The starting design is an antibody Fv whose two chains sit against an ASCH domain-containing protein from the Patescibacteria group, possibly one domain of a longer protein. All structures and binding changes described here come from computation, and none has been observed experimentally.

Target: MGEIITYKSSPISKYCQMKFGDGDRILISVARSGIKIVKLKWAGLVPSETIFQISTADLFSDNYKFARGRLTERSFALDMLDVFKEIFLKLDSLNEVKEELNLIFVK

Starting design: VH: EVQLVESGGGVVQPGRSLRLSCAASGFTFSDNGMHWVRQAPGRGLEWVAVISYDGSYKHYVDSVKGRFTISRDNSKNTLYLQMNSLRAEDTAVYFCASQLYPQLLALHYWGQGTLVTVSS VL: DIQMTQSPSSLSASVGDRVTITCRASQSISDYLNWYQQKPGKAPNLLIFAASTLQSGVPSRFSGSGSGTEFTLTISSLQPEDFAAYYCLQNWSLQRTFGQGTRLEIK

Co-folded model of the target and the binder:
Amino acid sequence: MGEIITYKSSPISKYCQMKFGDGDRILISVARSGIKIVKLKWAGLVPSETIFQISTADLFSDNYKFARGRLTERSFALDMLDVFKEIFLKLDSLNEVKEELNLIFVK
Amino acid sequence: EVQLVESGGGVVQPGRSLRLSCAASGFTFSDNGMHWVRQAPGRGLEWVAVISYDGSYKHYVDSVKGRFTISRDNSKNTLYLQMNSLRAEDTAVYFCASQLYPQLLALHYWGQGTLVTVSS
Amino acid sequence: DIQMTQSPSSLSASVGDRVTITCRASQSISDYLNWYQQKPGKAPNLLIFAASTLQSGVPSRFSGSGSGTEFTLTISSLQPEDFAAYYCLQNWSLQRTFGQGTRLEIK
Repeated sequence: MGEIITYKSSPISKYCQMKFGDGDRILISVARSGIKIVKLKWAGLVPSETIFQISTADLFSDNYKFARGRLTERSFALDMLDVFKEIFLKLDSLNEVKEELNLIFVK
Repeated sequence: EVQLVESGGGVVQPGRSLRLSCAASGFTFSDNGMHWVRQAPGRGLEWVAVISYDGSYKHYVDSVKGRFTISRDNSKNTLYLQMNSLRAEDTAVYFCASQLYPQLLALHYWGQGTLVTVSS
Repeated sequence: DIQMTQSPSSLSASVGDRVTITCRASQSISDYLNWYQQKPGKAPNLLIFAASTLQSGVPSRFSGSGSGTEFTLTISSLQPEDFAAYYCLQNWSLQRTFGQGTRLEIK
């Protein structure tokens, strides 16, 4: 199962660092233009790989059935970070995270 | 708000030791990687060392390896730099800086610095 | 060790001028480059992170561009408070590396 190392939430930004049983770490963040998921190494000191990145516009467009009732693209991106967090908490590895993202965003 | 306050600088002779401290407040110190950066008088910035949030990883610029030790005490919200076998070229203002995740690995918060002068 | 070559080392300009400062990395660092401003006797201030993302509170006349090995900081219309030293920093590796710095002075 995933483990939350850091979770910070505000009306305008969210970030979550998670660690998995294989030792891999990711940072999920809402950036100015979207969601970014980055693999970290050295206990969070440096990046090693961009796992996933999507603009708020593309995320909103690609998932508009989930976007109903959301007023802004940023509000949706903030909510989707929490969705990703809850999904990834149930996973055992970074490879499973990559597979799950692939299933969600097959286009 | 967020404060990083360095202390322990001073004038010392070559070969001697000095311990710098950086007291942190206004953020969750134990969540963040911490760095030392130095600046010789009239010169540019030079990165010196980093320590991970839990102290499990440390890394140094080559010129200080074996002489300097970075450490932290998360219960006291304090970062340290033990400087042994000091040399004239170590003369600089030493800053501590915090790596915050909203700026993704950037050195966002900085202290005002403490001056270390190594001269005979 | 990643070398950061910053140019020019000094620059004289007038208020209202457009100024460009360049950093080159000895190897690809993706977009893991920050720009800092430092005024005499003060600690550096973060201007730009992730090559092009403006830090909160930084005026919109500042912009950053580039990825890989070539990066630029641009000030579109200089103001009196912009006369300072500027540094790039790569944060791709554990051993961070600053550029040599650029002193921006009043003409």

Numbering runs sequentially along each chain rather than following an antibody scheme. Much of the Fv gathers around the target's stretch from Trp42 to Pro47, a loop leading into a strand. The target's Leu45 is surrounded by VH Val50, Ser52 and Gln99 and by VL Leu94, which also reaches the target's Trp42 and Val46. VH Tyr57 rests against the target's Trp42 and Ala43, VH Leu105 against its Val46 and Pro47, and VL Tyr32 against that same proline. VH Gln99 and VL Arg96 hydrogen-bond to the target backbone at Gly44 and Leu45, respectively.

The other contacts fall on neighboring target strands. VH Tyr53 hydrogen-bonds to Arg25 while touching Ala43, VH Tyr101 hydrogen-bonds to Gln17 and lies against Leu27, and VH Pro102 meets Tyr15. VL Asp31 forms a salt bridge with the target's Lys36.

The first design carries VH G33Y, in CDR-H1, and is predicted to bind much more weakly than the start. The glycine only grazes the target's Leu45, and with tyrosine there the complex can no longer be placed with confidence. A glycine beside a hydrophobic side chain can look like a hole waiting to be filled, but the likely reading is that the leucine needs that room.

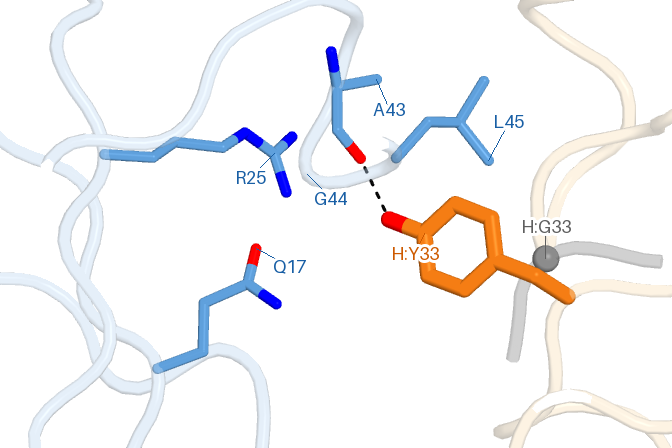
VH G33Y is shown near the target's Arg25, Gly44 and Leu45, with the old residue in gray, the new one in orange and target residues in blue. The close-ups each come from a single predicted structure, whose polar contacts are dashed; the text counts only contacts that most of the models share.

VH V50L, in CDR-H2, is predicted to be damaging. Val50 lies directly against the target's Leu45, and the leucine version yields no reliable binding mode. The mutation keeps the hydrophobic character while adding a carbon and moving the branch point outward, which suggests that shape matters here as well as greasiness.

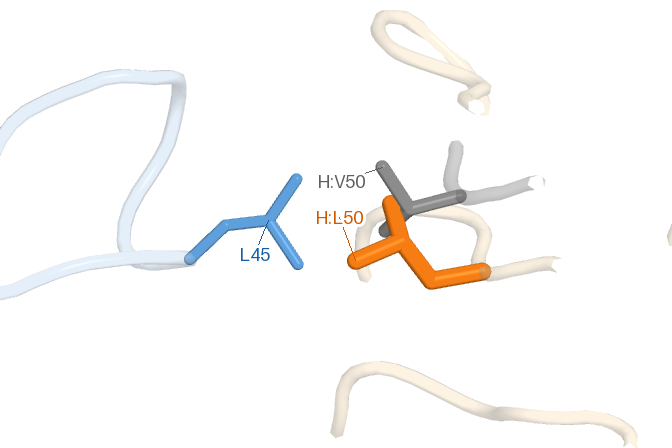
VH V50L is shown beside the target's Leu45.

Pairing VH S52A with VL N91D gives a design predicted to bind more weakly. VH Ser52 is another neighbor of the target's Leu45, while VL Asn91, in CDR-L3, just brushes its Pro47. The new complex is too uncertain to read contacts from. Losing the serine hydroxyl could be the cost, as could placing a carboxylate near a nonpolar surface, and this design cannot separate the two.

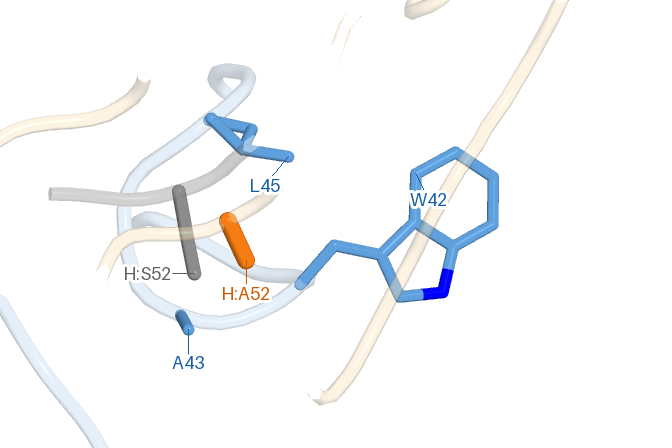
VH S52A is shown with the target's Trp42, Ala43 and Leu45.

Two adjacent CDR-H3 mutations, VH L104K and L105W, are together predicted to be damaging. Leu104 makes glancing contact with the target's Leu27 and Lys36, and Leu105 sits on its Val46 and Pro47. No dependable arrangement emerges for the mutant. The new lysine may be repelled by the target's Lys36, or the indole may be too large for the space the leucine fills.

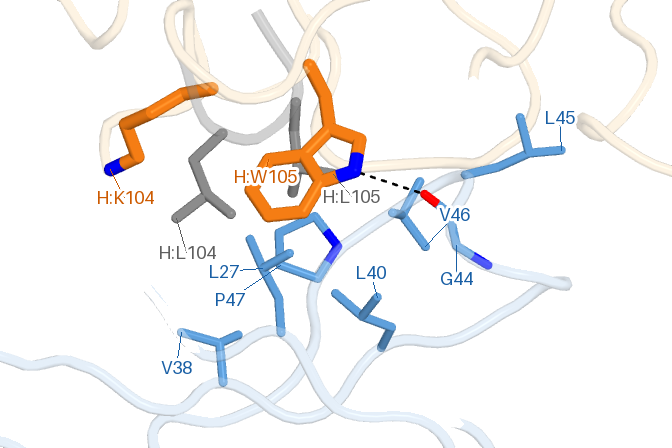
VH L104K and L105W are shown with target residues including Leu27, Val46 and Pro47.

With VL L94Y, in CDR-L3, predicted binding becomes far weaker. Leu94 touches three hydrophobic target residues at once, Trp42, Leu45 and Val46, whereas the tyrosine design has no well-defined position on the target. Presumably a branched aliphatic side chain fits among them in a way that a longer, flat ring with a polar tip cannot.

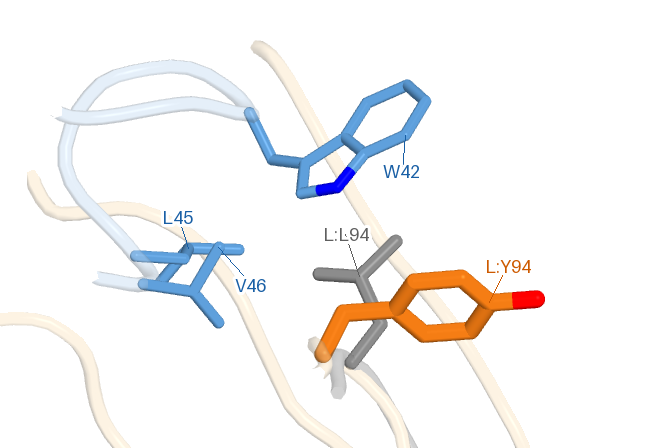
VL L94Y is shown against the target's Trp42, Leu45 and Val46.

The combination of VH Y53A and VH L104S is predicted to be tolerated, with essentially no change, and is not carried forward. Alanine at 53 gives up both the hydrogen bond to the target's Arg25 and the contact with its Ala43. Serine at 104 keeps only a faint touch on the target's Leu27, and VH Tyr101 loses its own contact with that residue. Unless the two mutations offset each other, neither original side chain contributes much. A hydrogen bond in a model need not be an important one.

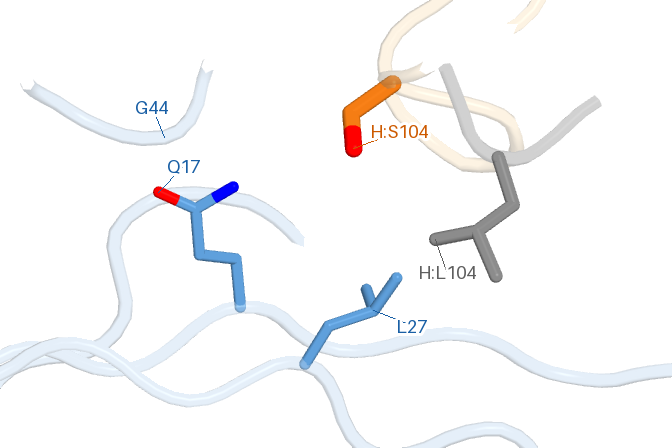
VH L104S is shown near the target's Gln17, Leu27 and Gly44, with the old binder superimposed on the new pose.

VL T53D, in CDR-L2, is predicted to bind more tightly and becomes the best design so far. The threonine has no consistent contact with the target, while the aspartate just reaches Ser33 in a target loop. So light a touch hardly explains the gain by itself. A carboxylate can accept a hydrogen bond from serine, and the target's neighboring Arg32 may make negative charge welcome, though no salt bridge is seen. The next designs are built on this one.

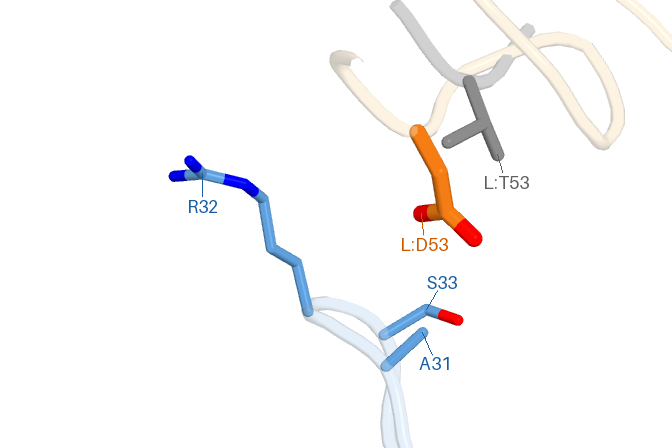
VL T53D is shown beside the target's Ala31, Arg32 and Ser33.

Adding VH Y101F and VL L54V is predicted to weaken binding. In the best design so far, VH Tyr101 lies against the target's Tyr15, somewhat differently from its starting position, and the phenylalanine moves to the target's Lys8. In CDR-L2, the valine makes firmer contact with the target's Arg32 than the leucine does. That closer contact does not make the pair favorable, and either mutation could be responsible for the loss.

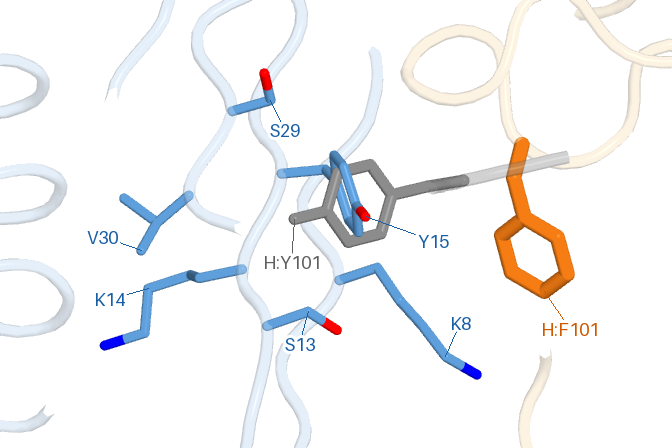
VH Y101F is shown with target residues including Lys8, Ser13 and Tyr15.

VH Y53W together with VH Y101F is predicted to be damaging. The tryptophan keeps the tyrosine's contact with the target's Ala43 and adds Arg25, while Phe101 trades the target's Tyr15 for Thr6 and Gln17. Elsewhere VH Asp31 meets the target's Ile5, VH Pro102 meets its Lys8, and VH Gln99 gains a hydrogen bond to the backbone of its Leu45. These additions do not account for the outcome, and may reflect a shifted interface rather than a better-fitting one.

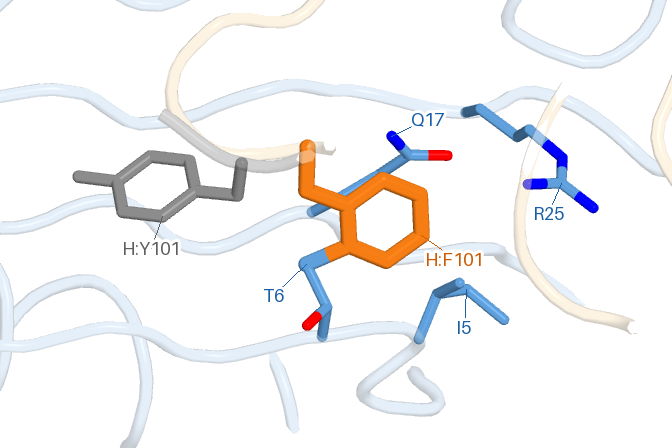
VH Y101F is shown near the target's Ile5, Thr6, Gln17 and Arg25, with the old binder overlaid on the new pose.

For VH G55S, in CDR-H2, the prediction is that binding stays about where it is. Neither glycine nor serine makes a lasting contact with the target, and the loop appears to accept a small side chain. The serine is not kept.

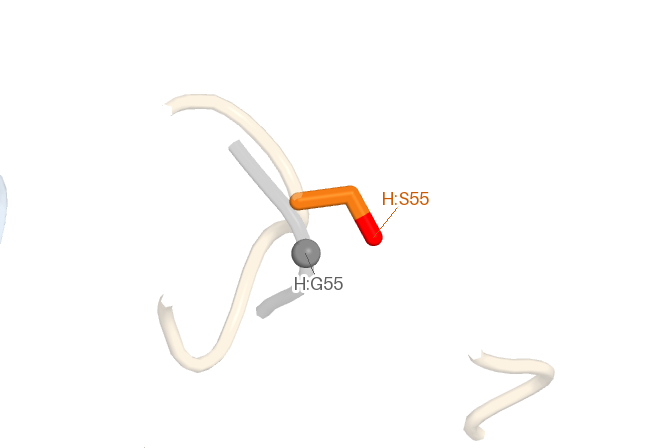
VH G55S is shown with no target residue close enough to draw.

A design with VH L105R and VL D31R is predicted to be severely damaging to binding. VH Leu105 covers the target's Val46 and Pro47, and VL Asp31 pairs with its Lys36. With the two arginines, the Fv finds no convincing place on the target. Both mutations are chemically suspect, since one puts a charge on a hydrophobic patch and the other replaces an attraction with likely repulsion, but their shares of the loss are unknown.

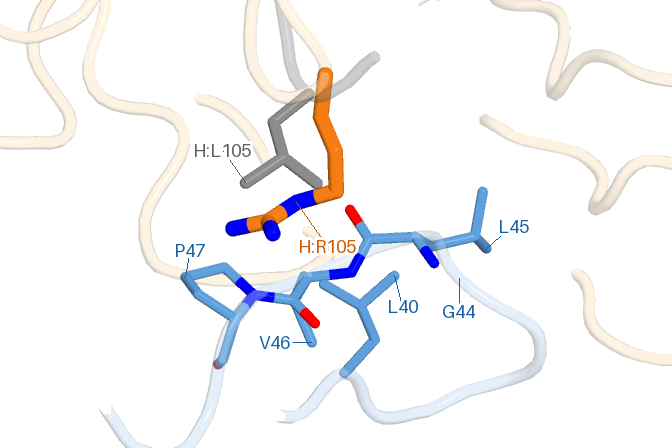
VH L105R is shown near the target's Leu45, Val46 and Pro47, with the variant placed on the earlier design's pose.

On its own, VH Y101F is predicted to bind more weakly than the best design so far. The ring again leaves the target's Tyr15, this time for Thr6. Only a hydroxyl has been removed, so this design isolates its value. Phenylalanine settles differently in each of the three designs that contain it, which suggests that the hydroxyl helps position the ring, perhaps through polar contacts like the starting bond to the target's Gln17.

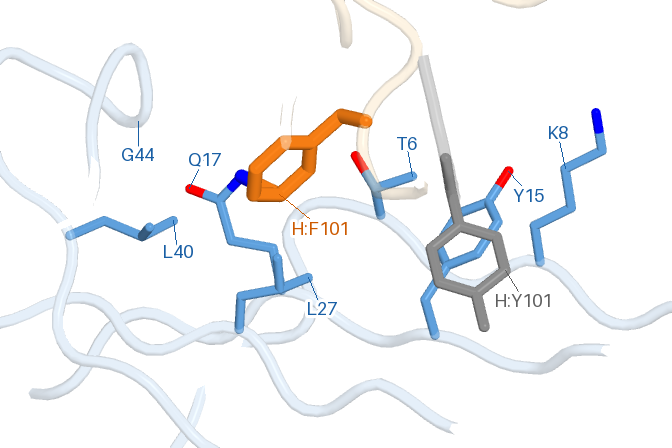
VH Y101F is shown among target residues including Thr6, Tyr15, Gln17 and Leu27.

VH V50F brings a large drop in predicted binding. The valine's contact with the target's Leu45 gives way to a complex that cannot be modelled reliably. Leucine at this position is unfavorable and the bigger phenylalanine more so, as one would expect if the pocket around the target's leucine has no space to spare.

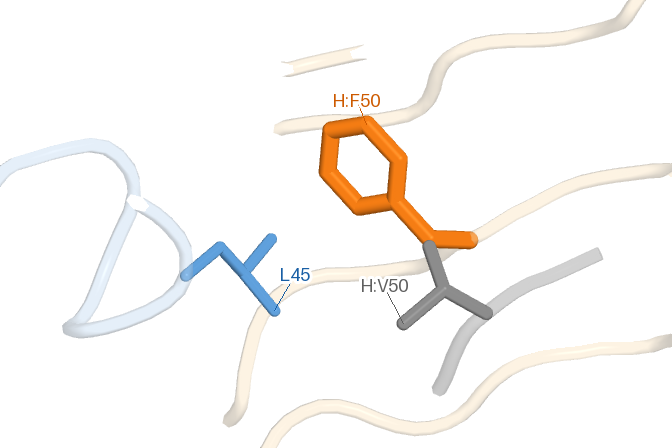
VH V50F is shown next to the target's Leu45.

VH P102E with VL S30N is predicted to be strongly advantageous, and this design, which retains VL T53D, becomes the best so far. VH Pro102 by now only skims the target's Tyr15, whereas the glutamate lies along both Tyr15 and Ser13 and hydrogen-bonds to the serine. Its methylenes can rest against a ring while its carboxylate reaches a hydroxyl, and removing proline may also free the CDR-H3 backbone. VL position 30, in CDR-L1, stays clear of the target before and after. The contacts point toward the glutamate, but neither mutation is tested alone, so the gain belongs to the pair.

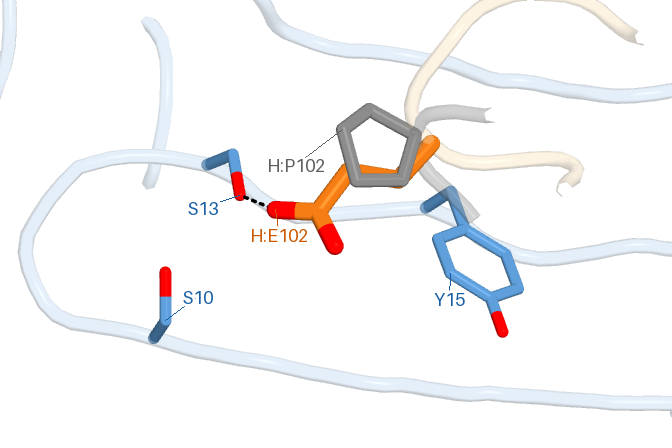
VH P102E is shown with the target's Ser10, Ser13 and Tyr15.

On that background, VH L105N plus VL N91M is predicted to bind far more weakly. VH Leu105 touches the target's Val46, a contact the asparagine loses, and VL Met91 only grazes Val46 and Pro47, where the original residue grazes Pro47. The effects spread, as VH Gln99 loses its bond to the target's Gly44 backbone and its contact with Leu45, and VH Tyr101 leaves Tyr15. New contacts from VH Tyr53 to the target's Arg25 and from VH Glu102 to its Lys8 do not compensate. Leu105 may help seat the whole of CDR-H3, although it is never mutated alone.

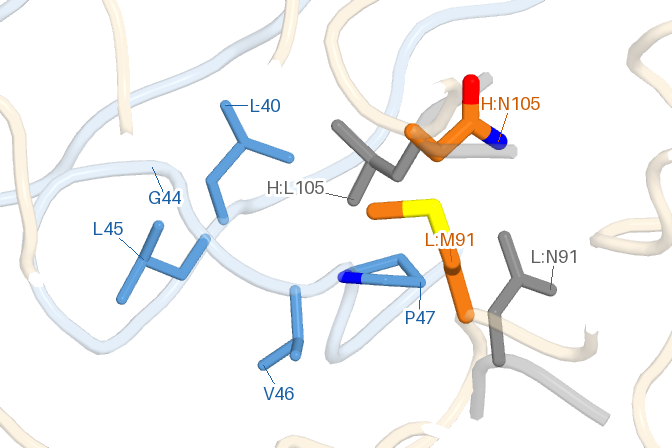
VH L105N and VL N91M are shown with target residues including Gly44, Val46 and Pro47.

VH L100Q and VL Q95P together are predicted to be tolerated, leaving binding roughly level with the best design so far. Neither position engages the target in either form, although both lie in third CDR loops next to residues that do. VL Leu94 loses its contact with the target's Leu45, with no evident net cost. Neither mutation is retained.

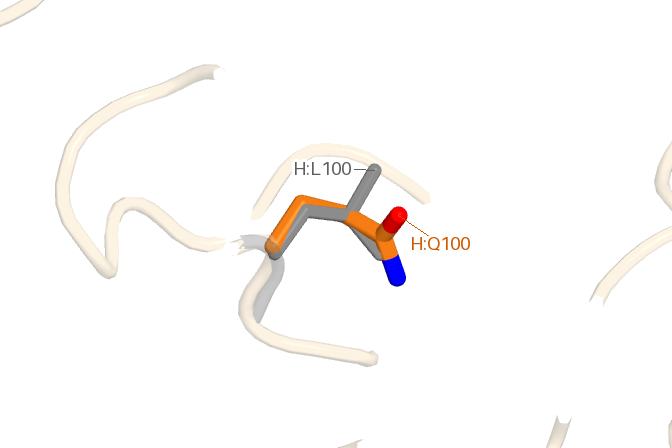
VH L100Q is shown, with no target residue near enough to appear.

VH G55S, now in the design containing VH Glu102, is predicted to be neutral. As before, the position stays away from the target with either residue, and the glycine remains.

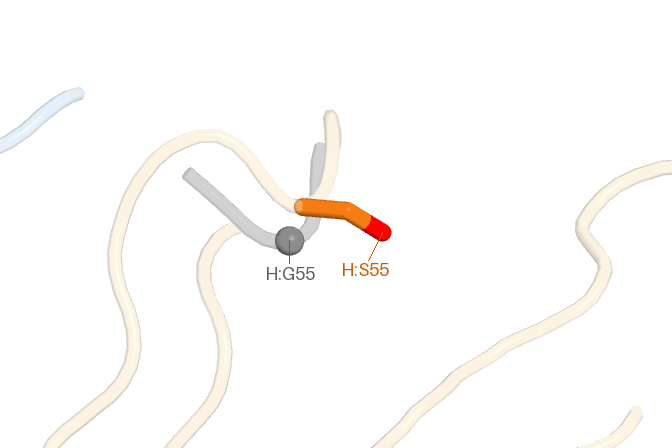
VH G55S is shown without target residues, as none lies within drawing range.

The best design overall carries VH P102E, VL S30N and VL T53D, and is predicted to bind much more tightly than the start.

Final design: VH: EVQLVESGGGVVQPGRSLRLSCAASGFTFSDNGMHWVRQAPGRGLEWVAVISYDGSYKHYVDSVKGRFTISRDNSKNTLYLQMNSLRAEDTAVYFCASQLYEQLLALHYWGQGTLVTVSS VL: DIQMTQSPSSLSASVGDRVTITCRASQSINDYLNWYQQKPGKAPNLLIFAASDLQSGVPSRFSGSGSGTEFTLTISSLQPEDFAAYYCLQNWSLQRTFGQGTRLEIK

Its interface is modelled with confidence and preserves the cluster around the target's Leu45. VH Glu102 hydrogen-bonds to the target's Ser13, and in this model VL Asp53 forms a hydrogen bond to its Ser33. VH Tyr101 spans the target's Thr6, Tyr15, Gln17 and Leu27, bonding to Gln17. VH Asp31 also touches the target's Thr6, and VL Trp92 lies against its Pro47 and Ser48.

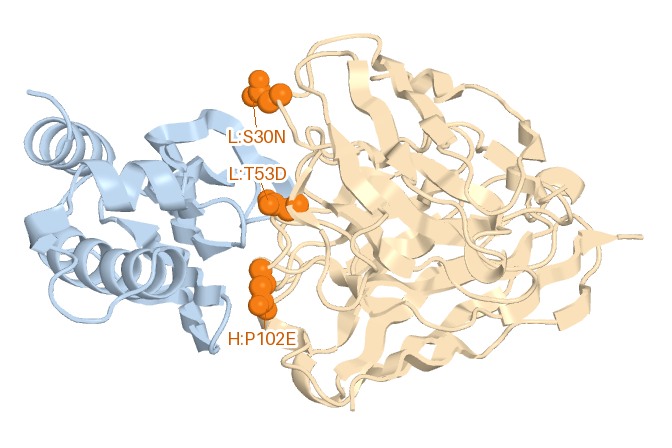
The whole final complex is shown with the target in pale blue, the binder in pale orange and the side chains that differ from the start as orange spheres.

For this target, the predictions favor a close fit around Trp42 to Pro47, with polar contacts added farther out. The core suits glycine at VH 33, a compact valine at VH 50, and leucine at VL 94 and probably VH 105. VH Gln99 and VL Arg96 supply backbone hydrogen bonds and VL Asp31 a salt bridge, though none is tested individually. VH 101 prefers tyrosine to phenylalanine. Toward the edges, the favored residues are aspartate at VL 53, near the target's Ser33, and glutamate at VH 102, near its Ser13 and Tyr15, the latter tested only alongside VL Asn30. VH 53, 55, 100 and 104 and VL 95 appear more forgiving, at least in the neutral designs tried. Above all, the predictions argue against extra bulk around the target's Leu45, and with less certainty against polar or charged replacements over its Val46 and Pro47 or positive charge facing its Lys36.